# Interface notes on a designed minibinder for a Zn-dependent hydrolase

## The surface covered

The binder covers a mostly greasy face of the target, a Zn-dependent hydrolase, where short helices meet several loops. Aromatic side chains, proline and methionine dominate, with a few charged groups at the edges. The binder is a 92-residue helical protein with a C-terminal loop. The structures and binding effects described here were calculated, not measured, and only experiments could confirm them.

Target sequence: MIIERLVVGPIEANCYLVADESAKEGMVIDPGADAGVILKRVEKLGLKVKYIVLTHGHFDHVSASGAVKTATGAKLMIHQADAASLNDGFLARMAGLAHQNVPPPDVLLKGWEDIAVGGLRFTVLHLPGHTPGGIALYGQDVVFTGDSLFEMGIGRTDLPGGDYGTLIDSLNCRLLALDDCIKVYPGHGPDTTIGAERRGNPYLVNPPRRECR

Starting binder sequence: SNERYKKVIERRLERARILLQYLIDEKLKEELEKLIKKYEKVAKKKDITKEDFEEVIRGFSAFNIKMFKEGGYRVNPKEYIESVKKNFYKLA

Here is the predicted structure of the unmutated complex.
Amino acid sequence: MIIERLVVGPIEANCYLVADESAKEGMVIDPGADAGVILKRVEKLGLKVKYIVLTHGHFDHVSASGAVKTATGAKLMIHQADAASLNDGFLARMAGLAHQNVPPPDVLLKGWEDIAVGGLRFTVLHLPGHTPGGIALYGQDVVFTGDSLFEMGIGRTDLPGGDYGTLIDSLNCRLLALDDCIKVYPGHGPDTTIGAERRGNPYLVNPPRRECR
Amino acid sequence: SNERYKKVIERRLERARILLQYLIDEKLKEELEKLIKKYEKVAKKKDITKEDFEEVIRGFSAFNIKMFKEGGYRVNPKEYIESVKKNFYKLA
């Protein structure tokens, strides 16, 4: 399995190239900016990009989606709860950055779908709280968490559509249910593991016991 | 434990002190100054509980939501984001 992290844009979002190494079929997770850099690396690796998967609708994770889709023919995917806000431009204006339009998604995710690239399989986990439509992609002993879980931190919950209690419930019910050895690829900053965050993340220590649905 | 809660609260206080420099609305400035003073006392407690920790997080988050909706800051949001860049996306 190929996993390549590209740090893109002025807010240093993580874009991931994920592919079956033998099939050369892959996906791009969160093409937030720097479409030329992303596409040059796709070409260098010889990847057939099947999907663009957006972990959530914030501008720093989506703004190169149009250029990458046009160049690769990939199908664009986002959770239904974030689809309506993709082009409102509020966060880009707040950051003093130009708004880039994202093309209409080809697939609206709900949670629990399977995404396949070559022989690789990932389950969509709905993780609301940073945004209403935040997701993770779990499979192949890894999880791509977007802006829900970071190394020793969590996503902010104080932007429109955010909610702290909702994010904490999402993390406890969906990410902390995973094995300690599962590697976490976040939307910003360094990778970590579920076990490290269970033991050390100040937002996740002493978790409440809850029945999860 | 206490040390991890304290470390996060101190980082939130630092971010709040930076934000205070960019506010133009005098009422929002006064509200944030009160929150900073209140939560500085929490950071100095010998035994910081989970309830103390979550109160600080929710209090600063509620203030930020109010400020963003009301647009009470003086400067270009890009300049503010550059000042907190590595932590813009996380809750501290």

In the starting model, the binder's helix 3 ran along the target's Tyr164, Pro202 and Tyr203, and reached Asp158 and Met94. Helix 4 sat near the target's Ala95, while the C-terminal loop lay along the segment from Phe150 to Arg156. This design was the first template.

## Helix 3 and the C-terminal loop

The first variant carried the mutations K50D and Y89E. Predicted binding was reduced, so the template was kept. In helix 3, Lys50 had made a side-chain hydrogen bond to the backbone of the target's Asn206. In the loop, Tyr89 had packed on the target's Phe150 and His188 and paired backbone to backbone with Arg156. The variant could not be placed reliably, so its own contacts are unknown. Replacing an aromatic ring with a charged carboxylate probably suited the Phe150 surface poorly, but the two effects were not separated.

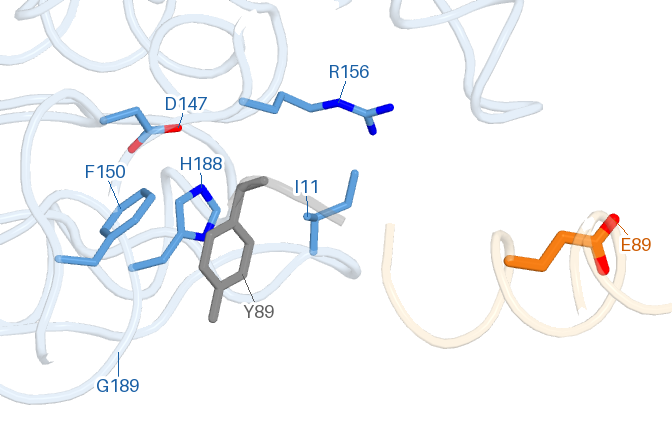
Close-up of Y89E laid onto the earlier design's pose, with the old side chain in gray, the new one in orange and target residues including Phe150, Arg156 and His188 in blue. Each close-up shows one of several predicted models, with close polar atoms joined by dashes; the text counts only contacts that most of the models share.

The next variant combined I57L, in helix 3, with L91R, in the C-terminal loop. It scored below the template, which was retained. Ile57 had packed on the target's Tyr164 and Tyr203; Leu91 had touched Ile154, Arg156 and the same two tyrosines, and had paired with Ile154 through its backbone. No trustworthy model of the changed interface emerged. Arginine is much longer than leucine and may have been hard to accommodate, although I57L could also have contributed.

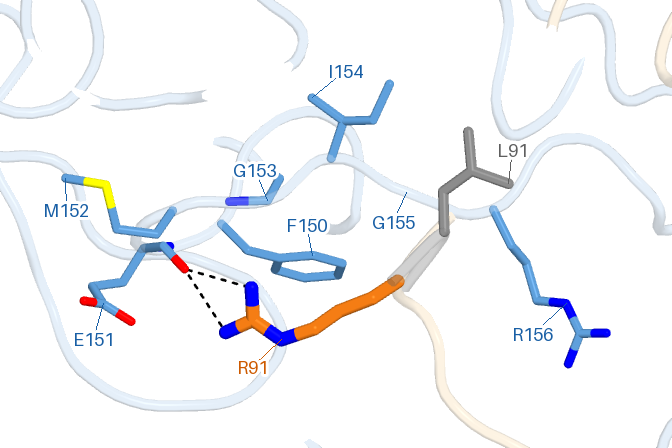
Close-up of L91R, with target residues including Phe150, Ile154 and Arg156.

Y89F was then tested alone. Predicted binding was essentially unchanged, and the template stayed in place. The backbone pairing with the target's Arg156 survived. The new Phe89 lost the contact with Phe150 but packed on Ile11, His58, Asp60, His130, Leu159 and His188, a group that includes residues of this enzyme family's metal site. The tyrosine hydroxyl therefore seemed dispensable, provided the aromatic ring remained.

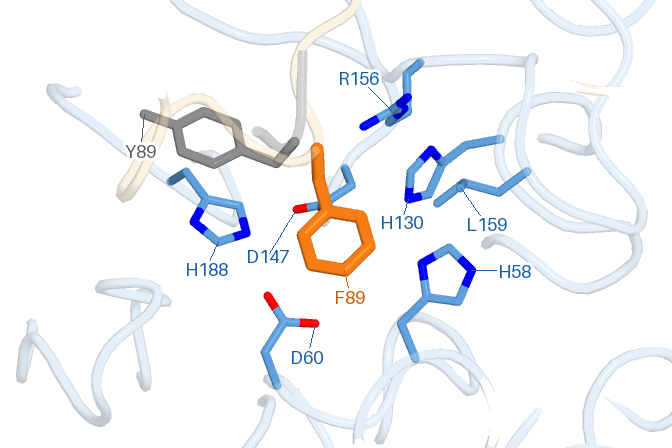
Close-up of Y89F, with target residues including His58, His130, Arg156 and His188.

Another variant paired F53I with Y89E. Its predicted binding was reduced, and it was not carried forward. Phe53, in helix 3, had packed on the target's Pro202 and Tyr203, while Tyr89 had held the loop contacts already described. Again the model gave no dependable placement. The acidic side chain at 89 may have been unfavorable beside Phe150, but the share due to F53I is unknown.

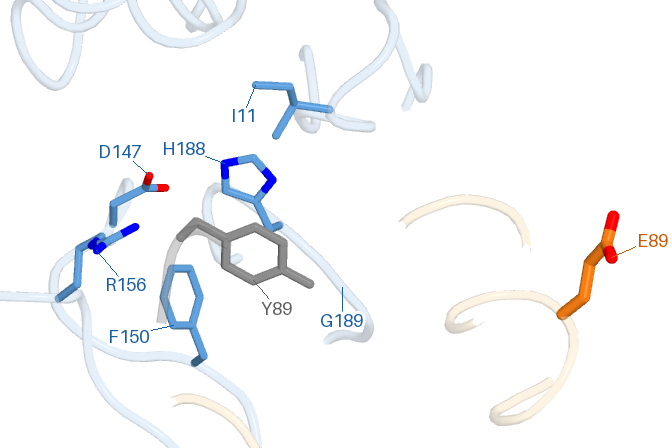
Close-up of Y89E laid onto the earlier design's pose, with target residues including Phe150, Arg156 and His188.

## The Thr157–Asp158 edge and the C-terminus

The mutations S61D and A92F were introduced together. This variant scored far above the template and replaced it. Ser61, in helix 3, had only grazed the target's Thr157 and Asp158; Asp61 hydrogen-bonded to Thr157 and packed on both, despite lying near the like charge of Asp158. At the C-terminus, Ala92 had made little of Tyr203, whereas Phe92 packed on Met152 and Gly153 and formed a hydrogen bond to Tyr203 through its own backbone. Elsewhere, the binder's Val8 gained packing on Tyr203, while Ile57 lost its contact there and Leu91 lost Tyr164. A polar group facing threonine and a larger hydrophobic end both plausibly helped, but their contributions cannot be divided.

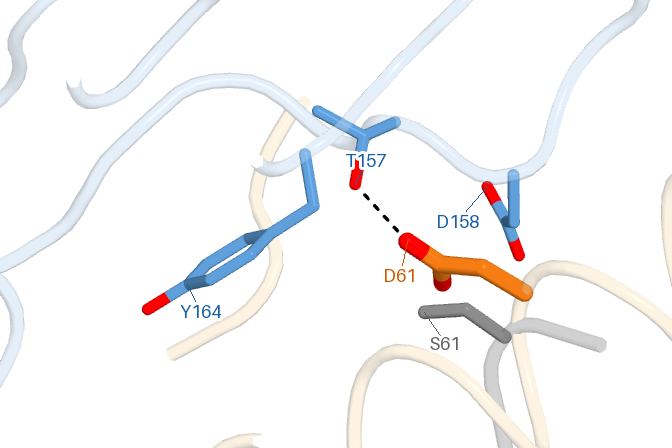
Close-up of S61D, with the target's Thr157, Asp158 and Tyr164.

L91S was made alone on this new template. Predicted binding was unchanged in any meaningful way, and the template was kept. Leu91 had paired with the target's Ile154 through its backbone and packed on Ile154, Arg156 and Tyr203. Ser91 kept only a faint contact with Tyr203. The leucine side chain thus appeared to contribute little to the predicted binding, despite its several neighbors.

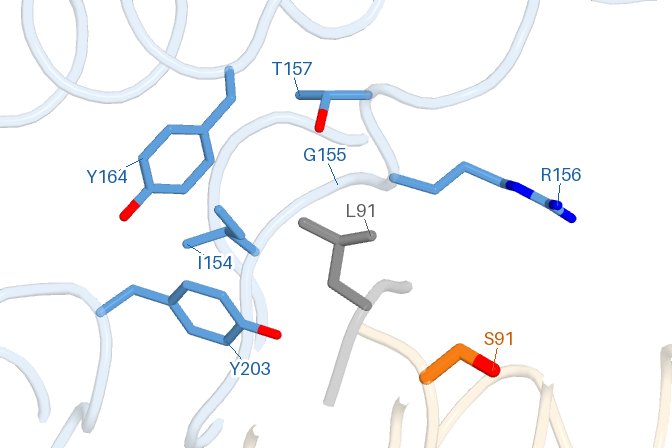
Close-up of L91S, with target residues including Ile154, Arg156 and Tyr203.

## Both long helices and the loop that follows

The next variant carried N64I in helix 3 and I81Y in helix 4. Predicted binding was greatly reduced, leaving the template as it was. Asn64 had hydrogen-bonded to the target's Asp158 and packed against it; Ile81 had packed on Ala95. The new arrangement could not be modelled with confidence. An isoleucine side chain cannot hydrogen-bond to Asp158, which may explain part of the loss, while the effect of the bulkier tyrosine remains unresolved.

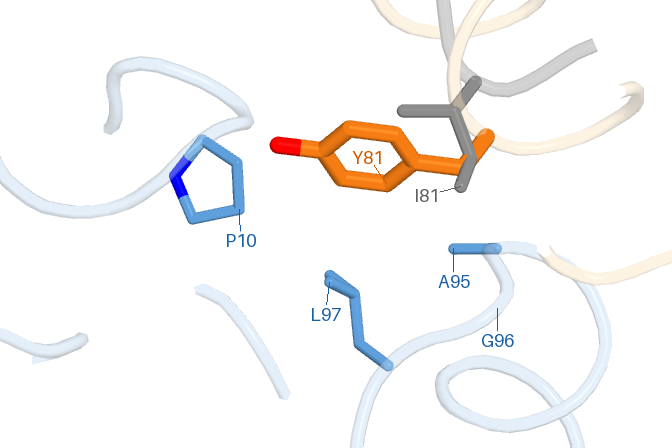
Close-up of I81Y, with the target's Pro10, Ala95, Gly96 and Leu97.

I57Y and F92I were tried as a pair. The variant scored far below the template and was set aside. Before the change, Ile57 had packed on the target's Tyr164, and Phe92 had covered Met152 and Gly153 while its backbone bonded to Tyr203. The predicted pose was too uncertain to show what replaced these contacts. Tyrosine may have been too large for the site at 57, but the loss of the ring at 92 is an equally open explanation.

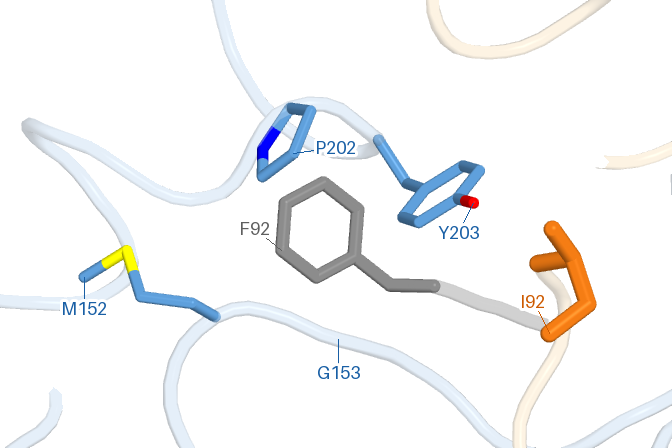
Close-up of F92I, with the target's Met152, Gly153, Pro202 and Tyr203.

V84P, in helix 4, was combined with F88I in the loop beyond it. Predicted binding fell heavily, and the previous template remained. Val84 had no lasting contact with the target, whereas the backbone of Phe88 had hydrogen-bonded to the target's Arg156. The variant's binding pose was unreliable. Proline tends to disrupt helices, so damage to the binder's own fold is a reasonable inference, though F88I was not tested separately.

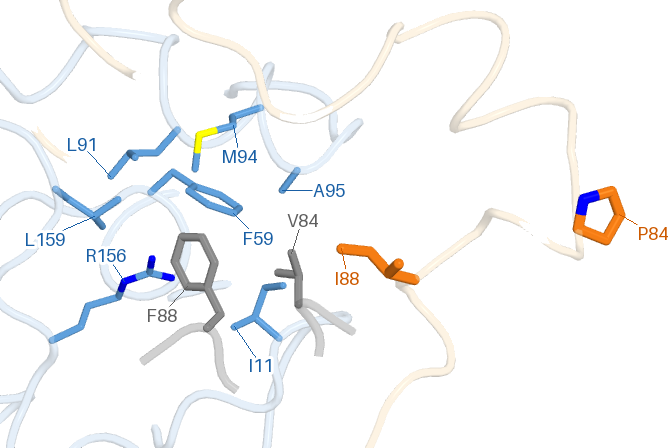
Close-up of F88I and V84P laid onto the earlier design's pose, with target residues including Ile11, Met94, Ala95 and Arg156.

Y89F was next combined with L91D. Predicted binding was about equal to the template's, and neither mutation was adopted. Phe89 kept the backbone pairing with the target's Arg156 and packed on Ile11, His58, Phe59, Asp60, Leu91, His130 and Leu159. The binder's Asp91 only skimmed Ile154, Arg156 and Tyr203. Ile57 regained Tyr203 and Asn76 paired with Met94 through its backbone, but Arg4 lost its side-chain hydrogen bond to the backbone of Arg199. Retaining a ring at 89 probably preserved what mattered there, while 91 again appeared tolerant of a small polar side chain.

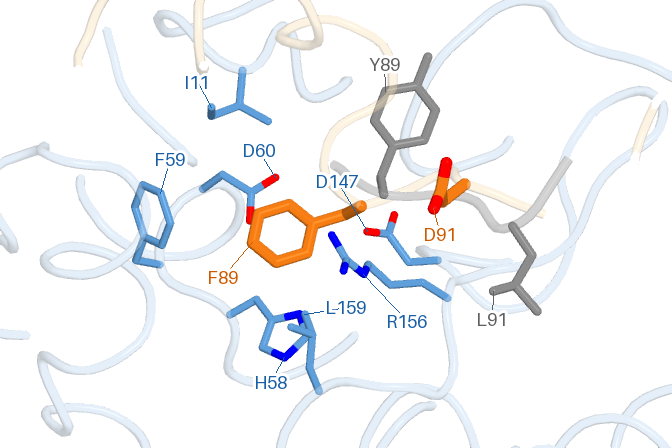
Close-up of Y89F and L91D, with target residues including Ile11, His58, Asp60, Arg156 and Leu159.

## The helix 3 face and its neighbors

K50D and Y89E were then placed together on the current template. The variant scored far below it, and the template did not change. This time the contacts could be read: Asp50 barely reached the target's Asn206, to whose backbone Lys50 had hydrogen-bonded, and Glu89 had no lasting partner in place of Phe150, His188 and Arg156. Ile81 also lost Ala95. Aspartate's shorter side chain and the missing ring at 89 are both plausible causes.

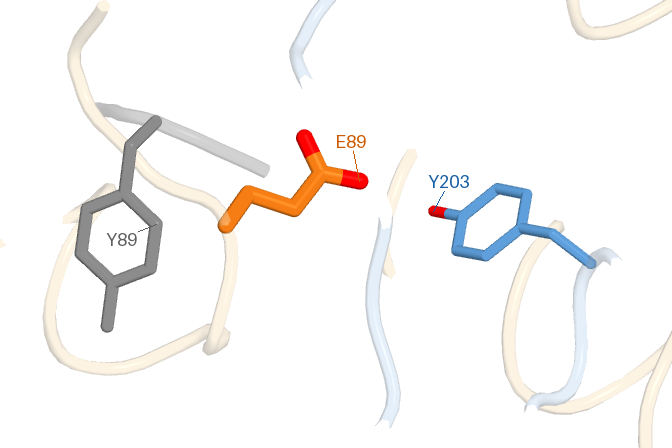
Close-up of Y89E, with the old binder laid onto the new pose and the target's Tyr203 shown.

Another variant joined F68M, in helix 3, to Y89W. Predicted binding was strongly reduced, and the mutations were discarded. Phe68 had packed on the target's Phe90, Met94, Leu159 and Pro160; Met68 kept only the first two. Trp89 merely brushed Ile11 and lost the pairing with Arg156, as the whole pose shifted. Tryptophan may have been too bulky for a place that accepted tyrosine or phenylalanine, but F68M could equally have contributed.

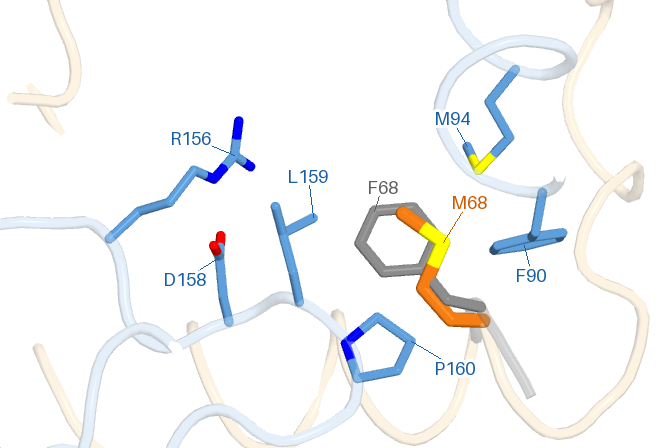
Close-up of F68M, with target residues including Phe90, Met94, Leu159 and Pro160.

D61E and F68M formed the next pair. The variant scored far below the template, which was carried on. Asp61 had bonded to the target's Thr157 and packed on Thr157 and Asp158, while Phe68 had filled the greasy patch from Phe90 to Pro160. No confident replacement contacts were available. The loss of the aromatic ring at 68 may have mattered, as may the longer acid at 61; this pairing could not distinguish them.

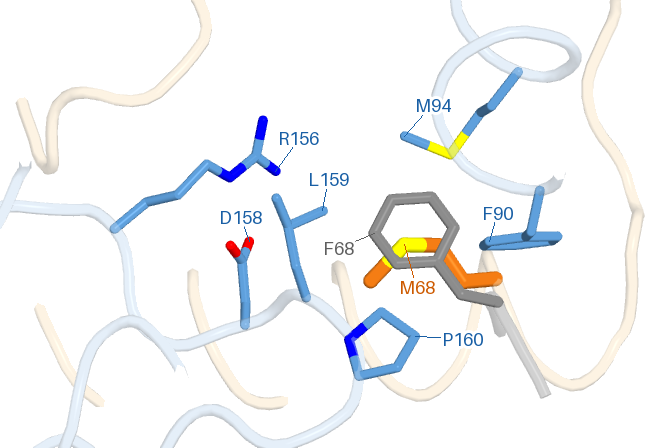
Close-up of F68M, with target residues including Phe90, Met94, Leu159 and Pro160.

E54K, in helix 3, was tested with Y73M, in the loop before helix 4. Predicted binding was greatly reduced, so the template stood. Glu54 had packed on the target's Tyr164, and Tyr73 had made only marginal contact with Phe90 and Met94. The altered interface was not resolved. Reversing the charge at 54 may have been harmful, but Y73M had not been isolated.

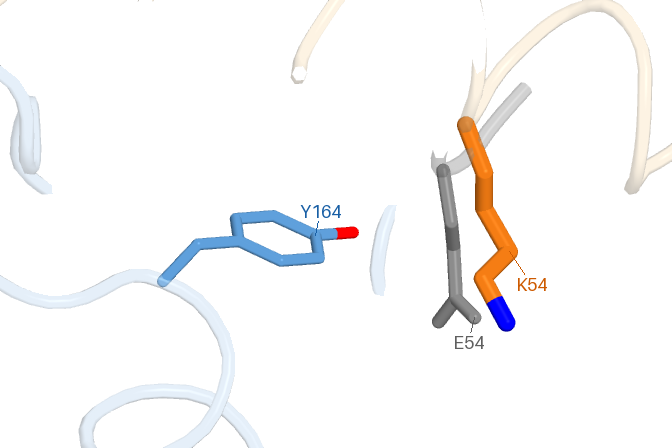
Close-up of E54K, with the target's Tyr164.

E54L was examined by itself. Predicted binding again dropped sharply, and Glu54 was retained. Only its packing on the target's Tyr164 was known, since the leucine version had no reliable pose. The result tied a large loss directly to replacing this glutamate. Its negative charge may be important, but one contact with Tyr164 does not fully explain the size of the effect.

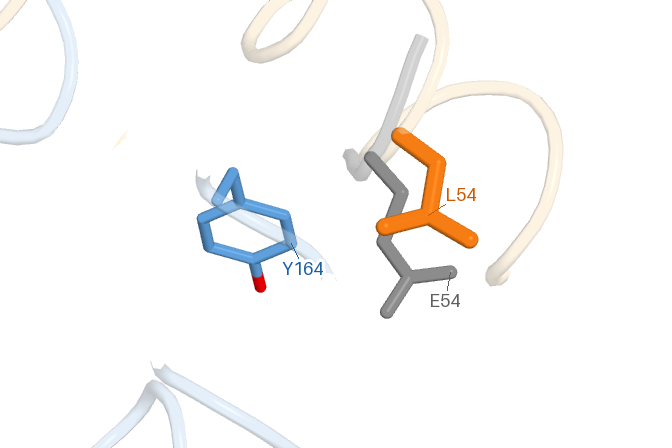
Close-up of E54L laid onto the earlier design's pose, with the target's Tyr164.

## The Phe150 flank and the Tyr203 shelf

K90G changed a single residue in the C-terminal loop. The variant scored far above the template and became the new one. Lys90 had packed on the target's Phe150, whereas Gly90 only skirted Arg156. Gains appeared elsewhere: Val75 packed on Met94, Tyr80 on Ala95 and Ile81 on Ile11. Removing a long charged side chain may have let the binder settle more closely, although the local contacts alone do not explain the gain.

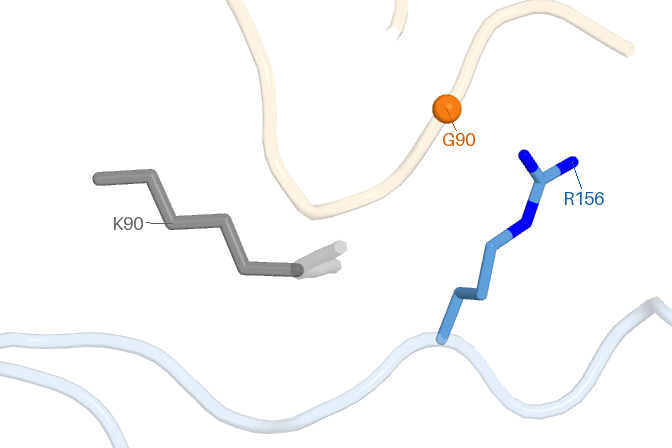
Close-up of K90G, with the old binder laid onto the new pose and the target's Arg156 shown.

K50Y and F53M were introduced together in helix 3. Predicted binding was improved, and both mutations entered the template. Lys50 had bonded to the backbone of the target's Asn206 and packed on that residue. Tyr50 instead hydrogen-bonded through its side chain to Tyr164 and to the backbone of Tyr203, and packed on Tyr203, Pro207 and Pro208. Met53 kept the packing on Tyr203. Tyrosine's combination of ring and hydroxyl plausibly suited this mixed surface, but the benefit belongs to the pair.

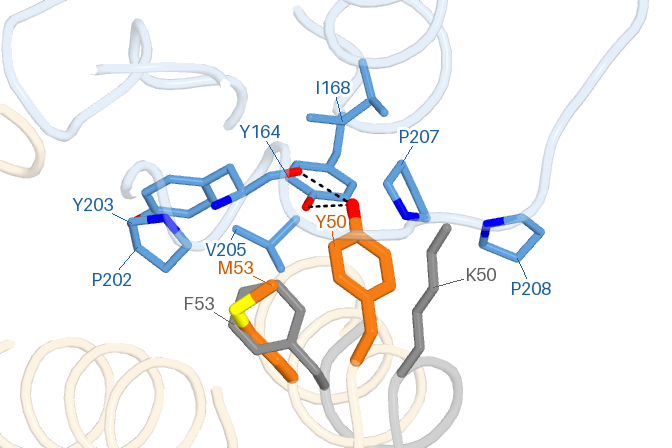
Close-up of K50Y and F53M, with target residues including Tyr164, Tyr203, Pro207 and Pro208.

This template was the best design overall, with predicted binding far above the start. It carried K50Y, F53M, S61D, K90G and A92F.

Final binder sequence: SNERYKKVIERRLERARILLQYLIDEKLKEELEKLIKKYEKVAKKKDITYEDMEEVIRGFDAFNIKMFKEGGYRVNPKEYIESVKKNFYGLF

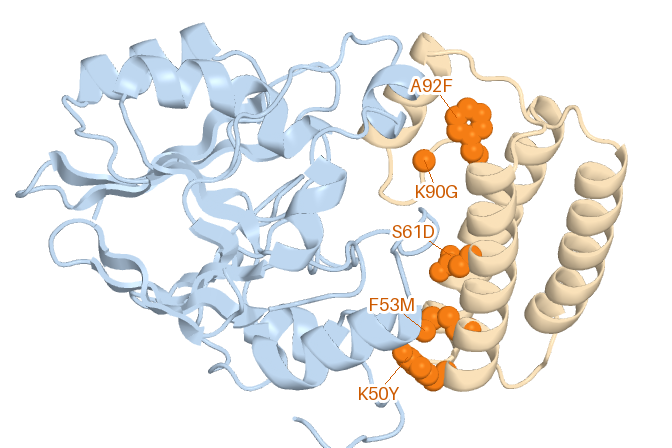
The whole final complex, with the target in pale blue, the binder in pale orange and the side chains that differ from the start as orange spheres.

## What this target wants from a binder

The predictions favored a helix 3 that matched a changing surface. Near the target's Tyr164, Tyr203 and paired prolines, tyrosine at 50 offered both packing and hydrogen bonding, with methionine acceptable at 53 in that context. Glutamate at 54 was the clearest residue to keep, since leucine alone caused a large predicted loss. Farther along, aspartate at 61 and asparagine at 64 supplied polar contacts to Thr157 and Asp158, while phenylalanine at 68 filled the greasy patch around Phe90, Met94, Leu159 and Pro160. The evidence for 61, 64 and 68 came only from combined mutations.

In the C-terminal loop, the predictions favored tyrosine or phenylalanine at 89. Glutamate and tryptophan appeared only in poorer variants, always with another mutation. Glycine was clearly preferred to lysine at 90. Position 91 tolerated serine alone and aspartate alongside Y89F, but arginine is best avoided there until tested separately. Phenylalanine at 92 accompanied a large gain, though its own share is unknown; in the final model it packed on Met94. Proline within helix 4 also looked risky, even away from the target.